# Side-chain changes in an antibody Fv against birch Olee1-like protein

The starting design was an antibody Fv modelled against the Olee1-like protein of Betula pendula. Every structure and effect described here came from computational prediction, and none was measured.

Target: ESRFFVEGKVYCDNCRTQFVTKLSTYMKGAKVSLECRNREGGTLIYSSDSETDKSGTYRIPVDGDHEEEICEIALKKSSDPDCSEVSKDPFLKKSARISLTKNNGISTPVRLANPLGFMKKKPLPECAKALRELGMNPDDVIQ

Starting design: VH: QVQLVQSGAEVKKPGASVKVSCKASGYDFTRYLIHWVRQAPGQGLEWMGYILLSSGGTKYNEKFRGKATMTSDTSASTAYMELSSLRSDDTAVYYCARTLIRRLLLDYWGQGTTVTVSS VL: DIVMTQSPSTLSASVGDRVTITCKASQDIFRMLAWYQQKPGKAPKLLISDADDLESGVPSRFSGSGSGTEFTLTISSLQPDDFATYFCQQTYYLTVTFGQGTKLEIK

Predicted structure:
């Protein structure tokens, strides 16, 4: 009988770059939801809510094999009013897709989702320097 | 359509230099990087660095610092990579490829430029 | 630097076989992994992003899986067009690293 643990992190995108930087900080108390939907009609089959701990990590126990479903983690609510904006960029995924099956060659029950981030209302002053270390002007990447 | 078109094959002698071009078209350059990747005969892919076409900003793999120099001509939508002091082990195919900055995927590749270094 | 290690280096198989290629990362990269196919004389082609998302136009016989440090690429029933070299790439850092590649040869 399959039992999985979905784990992931929620961060504050302190630089509004929409990717993790060295200035990104993990968020305690952020709320997320795991949602699994069937492929044909998108009907919600399975749902479970969770909240990040002091390290910014959520852990969601999941029963059963969900091979025939599309499972995603979505941001629900920020714990920080200064870092609560969710990206609306059409080029980026708004949720973290996760595979919940033992029929994929991976035997560990822990399945890591990609990190998701809320955006800081205003970029930190330090962001310009951090981005220049990557060969980037802030205007190229900060939204 | 997105295209990355590279300059043609080069044959060089040891000690010479070569400049490979990569002309980009069909997309908004401000959201993407151009990476350079080399592949020696029978070998795997090796990342050399990237350049932002819009600003000329660069990041190098330290292994290629001093060997490779990446530049751009923003008005021509073209990235360049110059290899200096060529040796026989610089013989390889050199690819350019773009990455959407926020997704870090090499979703479109140039056709490759073969550089052969022989006496 | 994140080191990506593929296995096997070479895989011999027949048309119709199911094959699996493994890629291991030296640190947790969550699901930030891509797979590429390269045929002789051609540039690599993106097949899969985010460990298991097939790119448009990629046949459904290709699938990817994994998270954390361990990932697989599976071809459920090999076709003649699938004999190529396959590379994994971490998409966690902008400073790109590839696996050393797996050459899939006809038996």
């Amino acid at each position: 009988e399959s039992r999985f643990f979905v784990e992931g992190k929620v961060y504050c995108d302190n630089c509004r770059t929409q990717f993790v930087t060295k200035l990104s900080t993990y968020m305690k108390g952020a709320k997320v939801s795991l949602e699994c939907r069937n492929r044909e009609g998108g009907t919600l089959i399975y749902s479970s809510d969770s909240e990040t701990d002091k390290s910014g990590t959520y852990r969601i126990p999941v029963d059963g094999d969900h091979e025939e479903e599309i499972c995603e983690i979505a941001l629900k609510k920020s714990s920080d009013p200064d870092c609560s904006e969710v990206s609306k960029d059409p080029f980026l995924k708004k949720s973290a897709r996760i595979s919940l099956t033992k029929n994929n060659g991976i035997s560990t029950p822990v399945r890591l989702a990609n990190p998701l981030g809320f955006m800081k209302k205003k970029p930190l002053p330090e962001c310009a320097k951090a981005l220049r270390e990557l060969g980037m002007n802030p205007d190229d990447v900060i939204q | 359509q997105v295209q990355l078109v590279q300059s043609g094959a080069e044959v060089k002698k040891p000690g010479a230099s070569v400049k490979v071009s990569c002309k980009a078209s069909g997309y908004d350059f401000t959201r993407y990087l151009i990476h350079w990747v080399r592949q020696a005969p029978g070998q795997g892919l090796e990342w050399m660095g990237y350049i932002l076409l819009s600003s000329g900003g660069t990041k190098y793999n330290e292994k290629f610092r001093g060997k490779a120099t990446m530049t751009s001509d923003t008005s021509a939508s073209t990235a360049y990579m110059e290899l200096s002091s060529l040796r026989s082990d610089d013989t390889a195919v050199y690819y350019c490829a773009r990455t959407l900055i926020r997704r870090l995927l090499l979703d479109y590749w140039g056709q490759g430029t073969t550089v052969t270094v022989s006496s | 630097d994140i080191v990506m290690t593929q296995s096997p280096s070479t895989l011999s198989a027949s048309v119709g076989d199911r094959v699996t290629i493994t890629c291991k990362a030296s640190q947790d990269i969550f699901r930030m992994l891509a797979w590429y196919q390269q045929k002789p004389g051609k540039a690599p082609k993106l097949l899969i992003s985010d460990a298991d998302d097939l790119e448009s136009g990629v046949p459904s016989r290709f699938s990817g899986s994994g998270s954390g440090t361990e990932f697989t690429l599976t071809i459920s029933s090999l076709q003649p067009d699938d004999f190529a070299t396959y590379f994994c790439q971490q998409t966690y850092y902008l400073t790109v690293t590839f696996g050393q590649g797996t050459k899939l040869e006809i038996k």

Binder residues carry H: for the heavy chain or L: for the light chain, and target residues have no prefix. Numbering is sequential along each chain and follows no antibody scheme.

The Fv sat mostly on target loops. In CDR-H3, H:I101 lay against F19 and V141, while H:R102 hydrogen-bonded to the backbones of T17 and V141. H:L33 and L:L94 met M136, and H:Y50 bonded to the L134 backbone. CDR-L1 covered L112 through P115, and L:D50 and L:D53 in CDR-L2 formed salt bridges with K93.

Each variant was built on, and compared with, the best design so far, called the parent sequence.

## H:R31->F

With H:R31->F in the binder, predicted binding stayed put. This CDR-H1 arginine had paired with D89 and rested against F91, whereas phenylalanine lay against D140 and V141. New nonpolar contact may have offset the lost salt bridge.

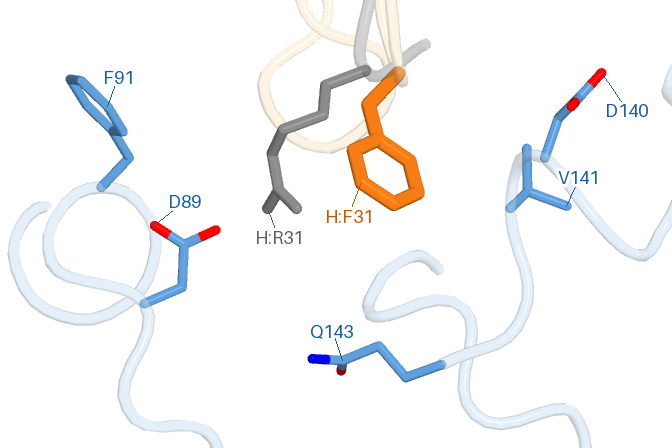
H:R31->F, with the old side chain gray, the new one orange, and target residues including D89, F91, D140 and V141 blue. Here and below, any dashes link polar atoms that lie close in one sampled model; the text follows the consensus of the predictions, so the two can differ.

## H:R103->F, L:R31->V and L:D52->E

The computed verdict on H:R103->F, L:R31->V and L:D52->E was strongly detrimental. Phenylalanine removed a positive charge near K93 and glutamate reached L112, but valine lost the arginine's hydrogen bonds with R97 and N114. The pose also shifted, and no single change could be blamed.

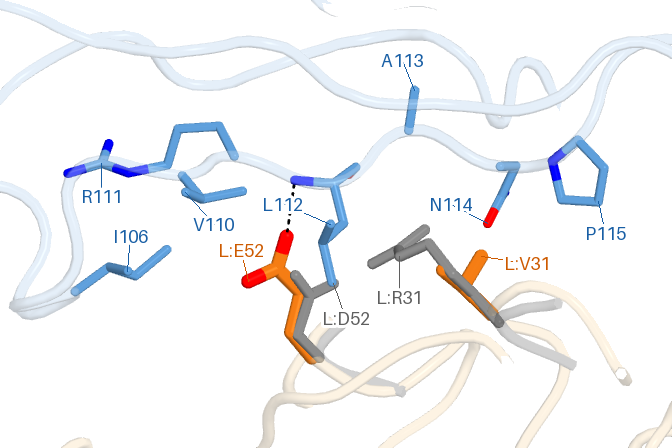
L:R31->V and L:D52->E near target V110 through P115, with the old binder laid onto the new pose.

## L:D50->Q

L:D50->Q sent predicted binding down against the parent sequence. Glutamine preserved the hydrogen bond to N114 but, being neutral, lost the salt bridge with K93. The negative charge was probably what made aspartate valuable here.

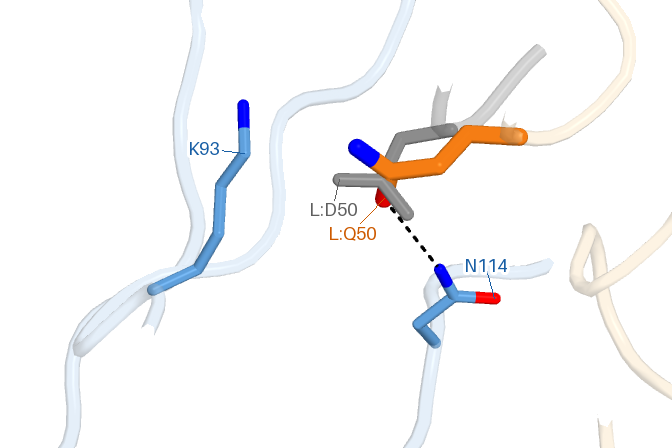
L:D50->Q beside target K93 and N114.

## H:L100->Y

Modelling suggested that, upon H:L100->Y, the binder gained a little affinity. This CDR-H3 leucine had only grazed F91. Tyrosine lay against F91 and D89 and hydrogen-bonded to the latter, while D89 switched its salt bridge from H:R31 to H:R102. A ring with a polar tip plausibly suited this aromatic and acidic patch. The change was carried forward.

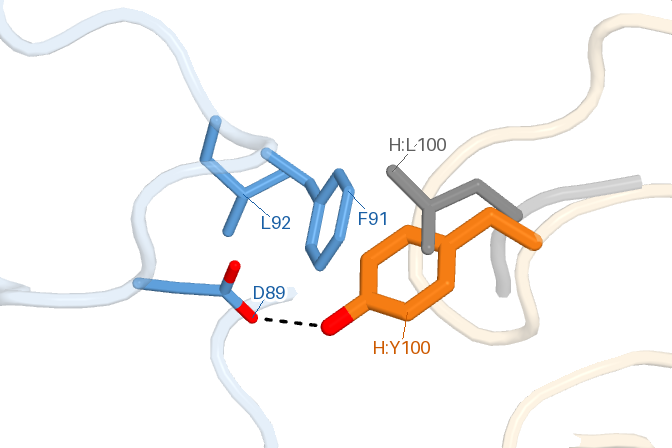
H:L100->Y beside target D89, F91 and L92.

## H:K59->Y

The H:K59->Y change seemed to hurt predicted binding. The CDR-H2 lysine had skimmed E133 and L134, and tyrosine settled against L134. Losing a positive charge near E133 may have mattered, but the contacts gave no clear explanation.

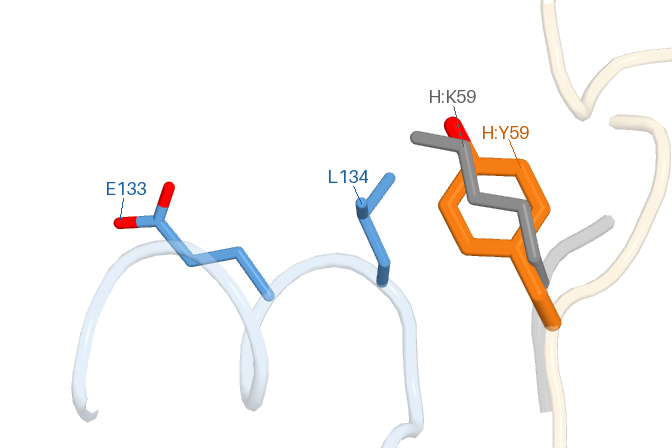
H:K59->Y beside target E133 and L134.

## H:L52->N, H:R102->L and L:R31->Y

Here is what H:L52->N, H:R102->L and L:R31->Y did together: they left predicted affinity about unchanged. Asparagine let go of D140, leucine traded the arginine's polar network for contact with I142, and tyrosine met V20, N114 and P115. Because the Fv adopted a different pose, the tie said little about these positions in the original one.

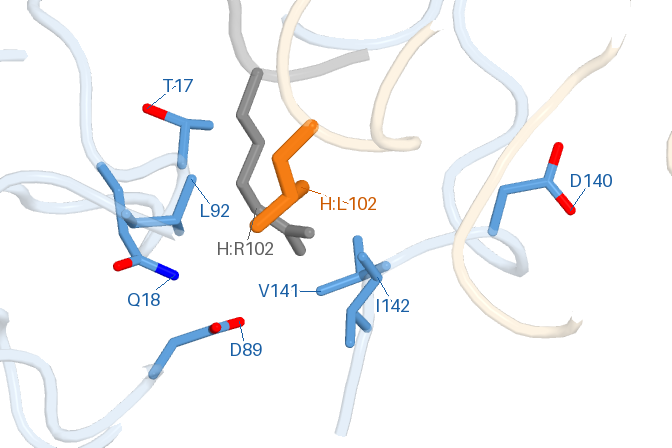
H:R102->L with target T17, D89, V141 and I142.

## L:R31->A

When L:R31->A was made, predicted binding went up. The CDR-L1 arginine had touched R97, I98 and L112 and bonded to the R97 backbone. Alanine kept only its own backbone hydrogen bond to N114, and neighbouring L:M32 gained one too. Shedding a bulky side chain may have let the loop's backbone sit better against N114. The change entered the parent sequence.

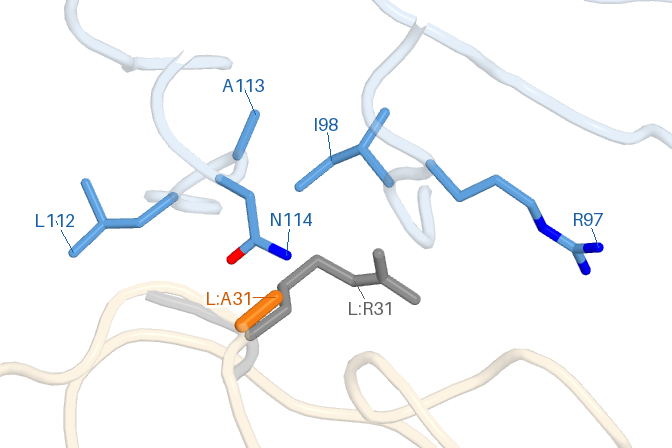
L:R31->A near target R97, I98, L112 and N114.

## L:A31->K

The L:A31->K variant was evaluated, and the predicted effect was inconsequential. Lysine retained the backbone bond to N114 and reached the R97 backbone, as arginine had. Positive charge alone was therefore unlikely to have been arginine's drawback. Alanine stayed.

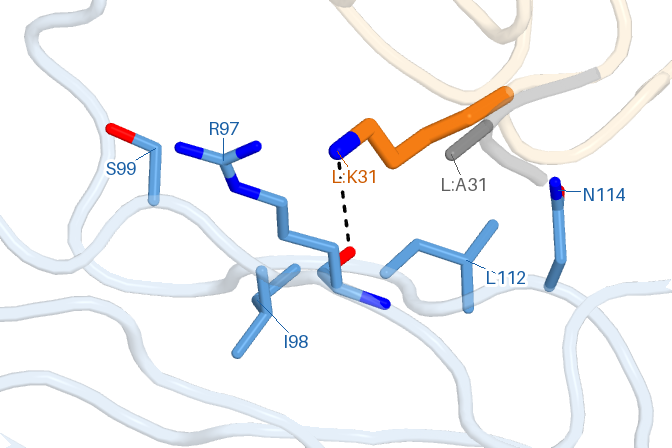
L:A31->K near target R97 and N114.

## H:L33->F, H:Y50->I and L:S49->Y

H:L33->F, H:Y50->I and L:S49->Y put modelled binding far below the parent sequence. None of the new side chains held a steady target contact. H:33 lost M136, H:50 lost its bond to the L134 backbone, and framework position L:49 lost a faint touch on K93. Isoleucine cannot replace tyrosine's hydroxyl, which may have contributed.

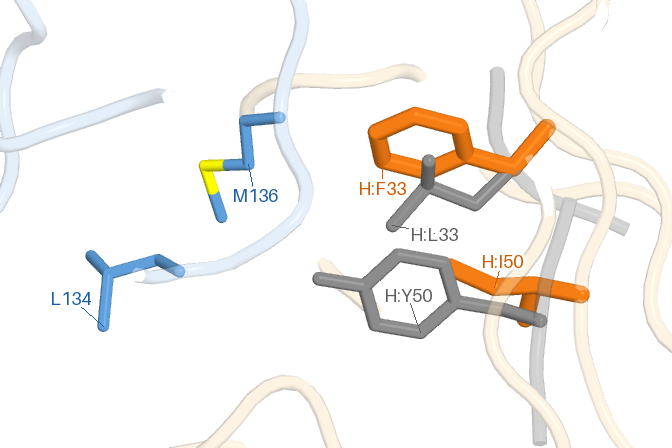
H:Y50->I and H:L33->F near target L134 and M136.

## L:F30->Y

Upon L:F30->Y, the modelled binder retained its affinity. Phenylalanine had rested on A113 and P115, and tyrosine extended that footprint to L112 and N114. Either ring apparently served, and the wider contact brought no evident benefit.

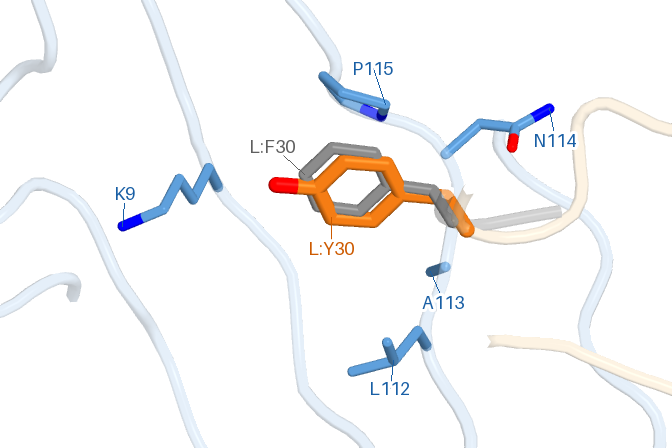
L:F30->Y along target L112 through P115.

## H:R102->N, L:F30->I and L:A31->I

Combining H:R102->N, L:F30->I and L:A31->I seemed to hurt badly in the prediction. Asparagine held the T17 backbone but lost the links to D89 and V141. Both isoleucines touched N114, yet the backbone bonds from L:31 and L:M32 to that residue disappeared. Lost polar contacts in either loop could have been responsible.

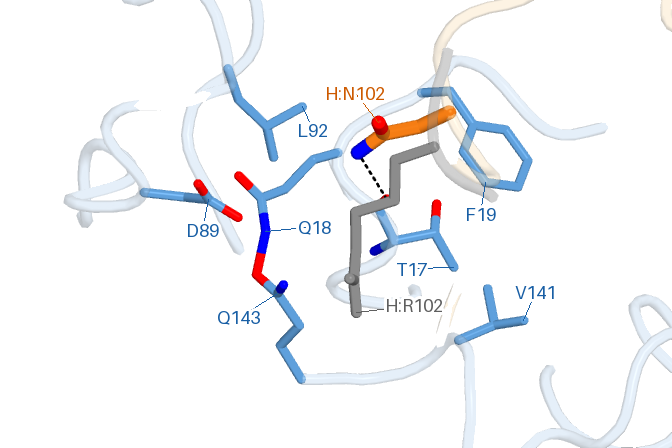
H:R102->N among target T17, F19, D89 and V141.

## H:Y50->L, H:S54->E and L:D52->E

Here is what H:Y50->L, H:S54->E and L:D52->E did: they lowered predicted affinity sharply. The CDR-H2 changes removed the hydrogen bonds from H:50 to L134 and from H:54 to D140. L:E52 reached the backbones of I98 and S99, a stretch that aspartate had only skirted. Placing an acid near D140 may have added repulsion, though this was not tested alone.

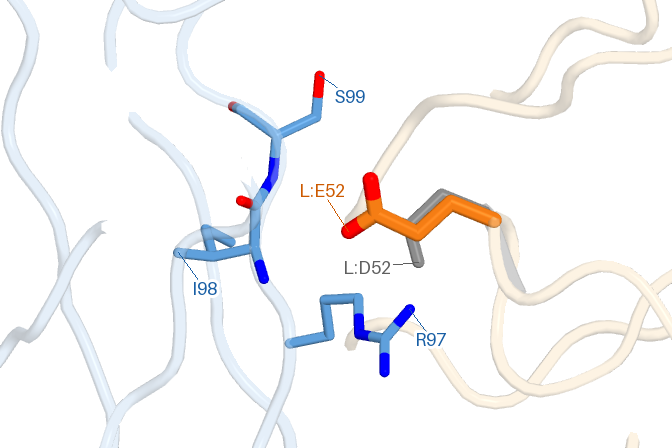
L:D52->E beside target R97, I98 and S99.

## H:L33->F, L:D53->N and L:L94->F

With H:L33->F, L:D53->N and L:L94->F in place, predicted binding rose slightly. H:F33 maintained contact with M136, and L:F94 in CDR-L3 added F19 to the leucine's partners, L134 and M136. L:N53 gave up salt bridges with K93 and R97. Fuller coverage of the hydrophobic patch may have outweighed that loss, although the credit could not be divided. All three changes were carried forward.

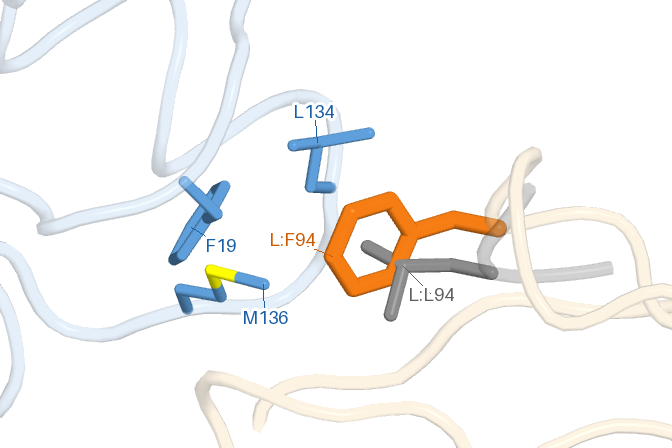
L:L94->F beside target F19, L134 and M136.

## H:L52->S

For H:L52->S, the computed verdict was neutral. In this parent sequence, the CDR-H2 leucine only brushed G135, N137 and D140, and serine made no lasting contact. There was apparently little to lose by shortening it.

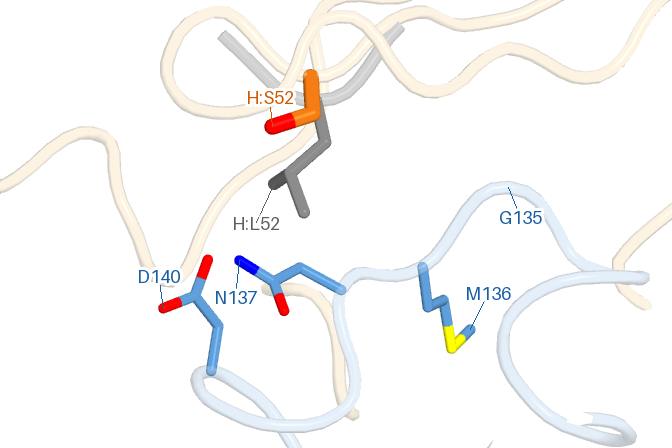
H:L52->S near target G135, N137 and D140.

## H:R31->K, H:L52->N and L:F94->Q

H:R31->K, H:L52->N and L:F94->Q left predicted binding level with the parent sequence. Lysine lost the arginine's bond to the D140 backbone, and glutamine kept L134 but released F19 and M136. Asparagine gained hydrogen bonds to D140 and the G135 backbone, so gains and losses may have cancelled.

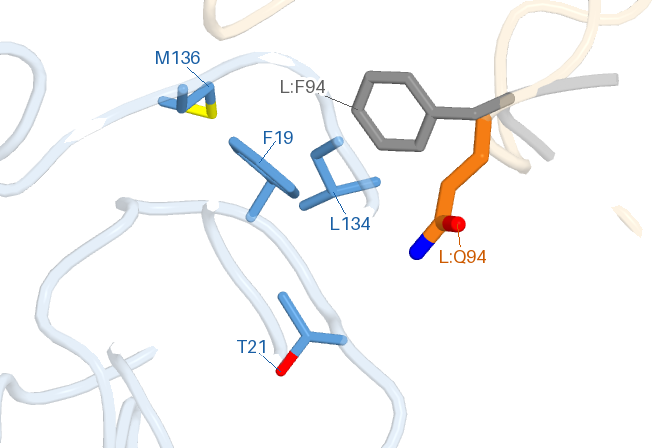
L:F94->Q near target F19, L134 and M136.

## H:R102->N

Modelling suggested that the binder lost affinity upon H:R102->N alone. Asparagine still touched Q18, F19 and L92 and bonded to the T17 backbone, but the D89 salt bridge and the bond to the V141 backbone were gone. Arginine's length and charge probably let it tie these separate target segments together.

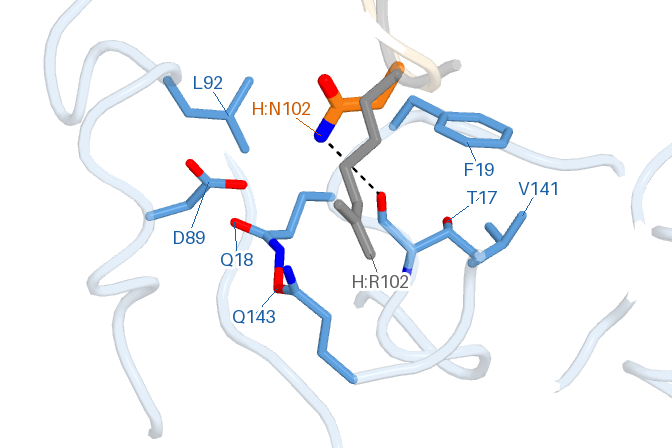
H:R102->N with target T17, Q18, D89, L92 and V141.

## H:Y100->M, L:M32->L and L:N53->T

Together, H:Y100->M, L:M32->L and L:N53->T appeared to weaken computed binding. Methionine lost the tyrosine's hold on D89, F91 and L92. Leucine touched N114 without the earlier backbone bond, and threonine lost faint contacts with K93 and R97. The result was consistent with a useful role for H:Y100 but did not isolate it.

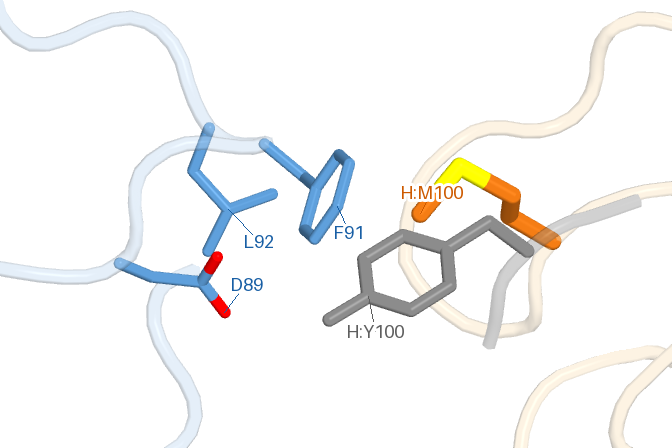
H:Y100->M near target D89, F91 and L92.

## H:L52->V

Here is what H:L52->V did: it kept predicted affinity about the same. Of the leucine's marginal contacts, valine retained only G135. As with serine, a smaller side chain seemed to be tolerated.

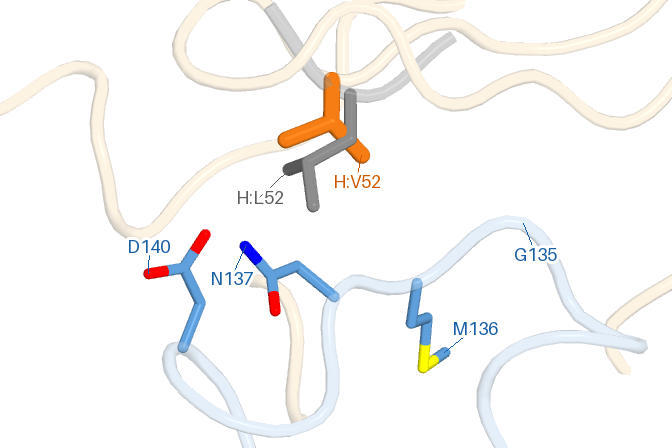
H:L52->V near target G135, N137 and D140.

## H:L52->Y

When H:L52->Y was made, predicted binding dipped slightly. Tyrosine pressed against G135, M136, N137 and D140 and hydrogen-bonded to D140, far more contact than leucine had made. Elsewhere, however, L:D50 lost its salt bridge with K93 and H:R102 left Q18. Accommodating the ring may have disturbed the wider interface.

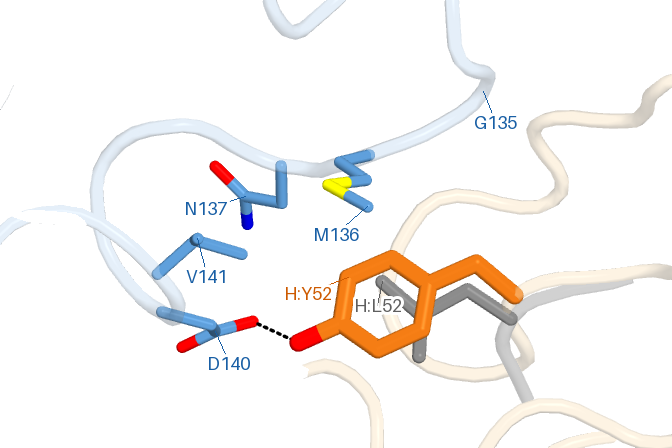
H:L52->Y beside target G135, M136, N137 and D140.

## The resulting design

The best design combined H:L33->F, H:L100->Y, L:R31->A, L:D53->N and L:L94->F. It ranked far above the start in the predictions, and its interface was modelled with confidence.

Final design: VH: QVQLVQSGAEVKKPGASVKVSCKASGYDFTRYFIHWVRQAPGQGLEWMGYILLSSGGTKYNEKFRGKATMTSDTSASTAYMELSSLRSDDTAVYYCARTYIRRLLLDYWGQGTTVTVSS VL: DIVMTQSPSTLSASVGDRVTITCKASQDIFAMLAWYQQKPGKAPKLLISDADNLESGVPSRFSGSGSGTEFTLTISSLQPDDFATYFCQQTYYFTVTFGQGTKLEIK

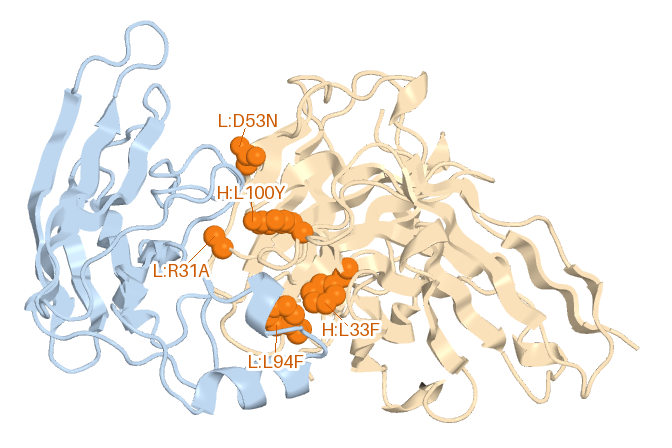
The whole final complex, with the target pale blue, the binder pale orange, and side chains that differ from the start as orange spheres.

## What this target wants from a binder

In CDR-H3, the predictions favored tyrosine at H:100 against D89 and F91, and a long, positive arginine at H:102 linking D89 to the T17 and V141 backbones. In the light chain, they favored an acid at L:50 facing K93, and alanine or lysine at L:31, with the CDR-L1 backbone bonded to N114. Phenylalanine and tyrosine served equally at L:30.

Around F19, L134 and M136, the best model placed phenylalanines at H:33 and L:94 and kept the hydrogen-bonding tyrosine at H:50. These preferences were less certain because the positions were only changed in combinations, one of which tolerated glutamine at L:94.

The predictions argued against neutralizing L:50, shortening H:102 to asparagine, keeping arginine at L:31, or putting tyrosine at H:59 or, more mildly, H:52. Both combinations that replaced H:Y50 with an aliphatic residue also fared far worse. Overall, the predictions favored preserving the central polar links over simply adding contact.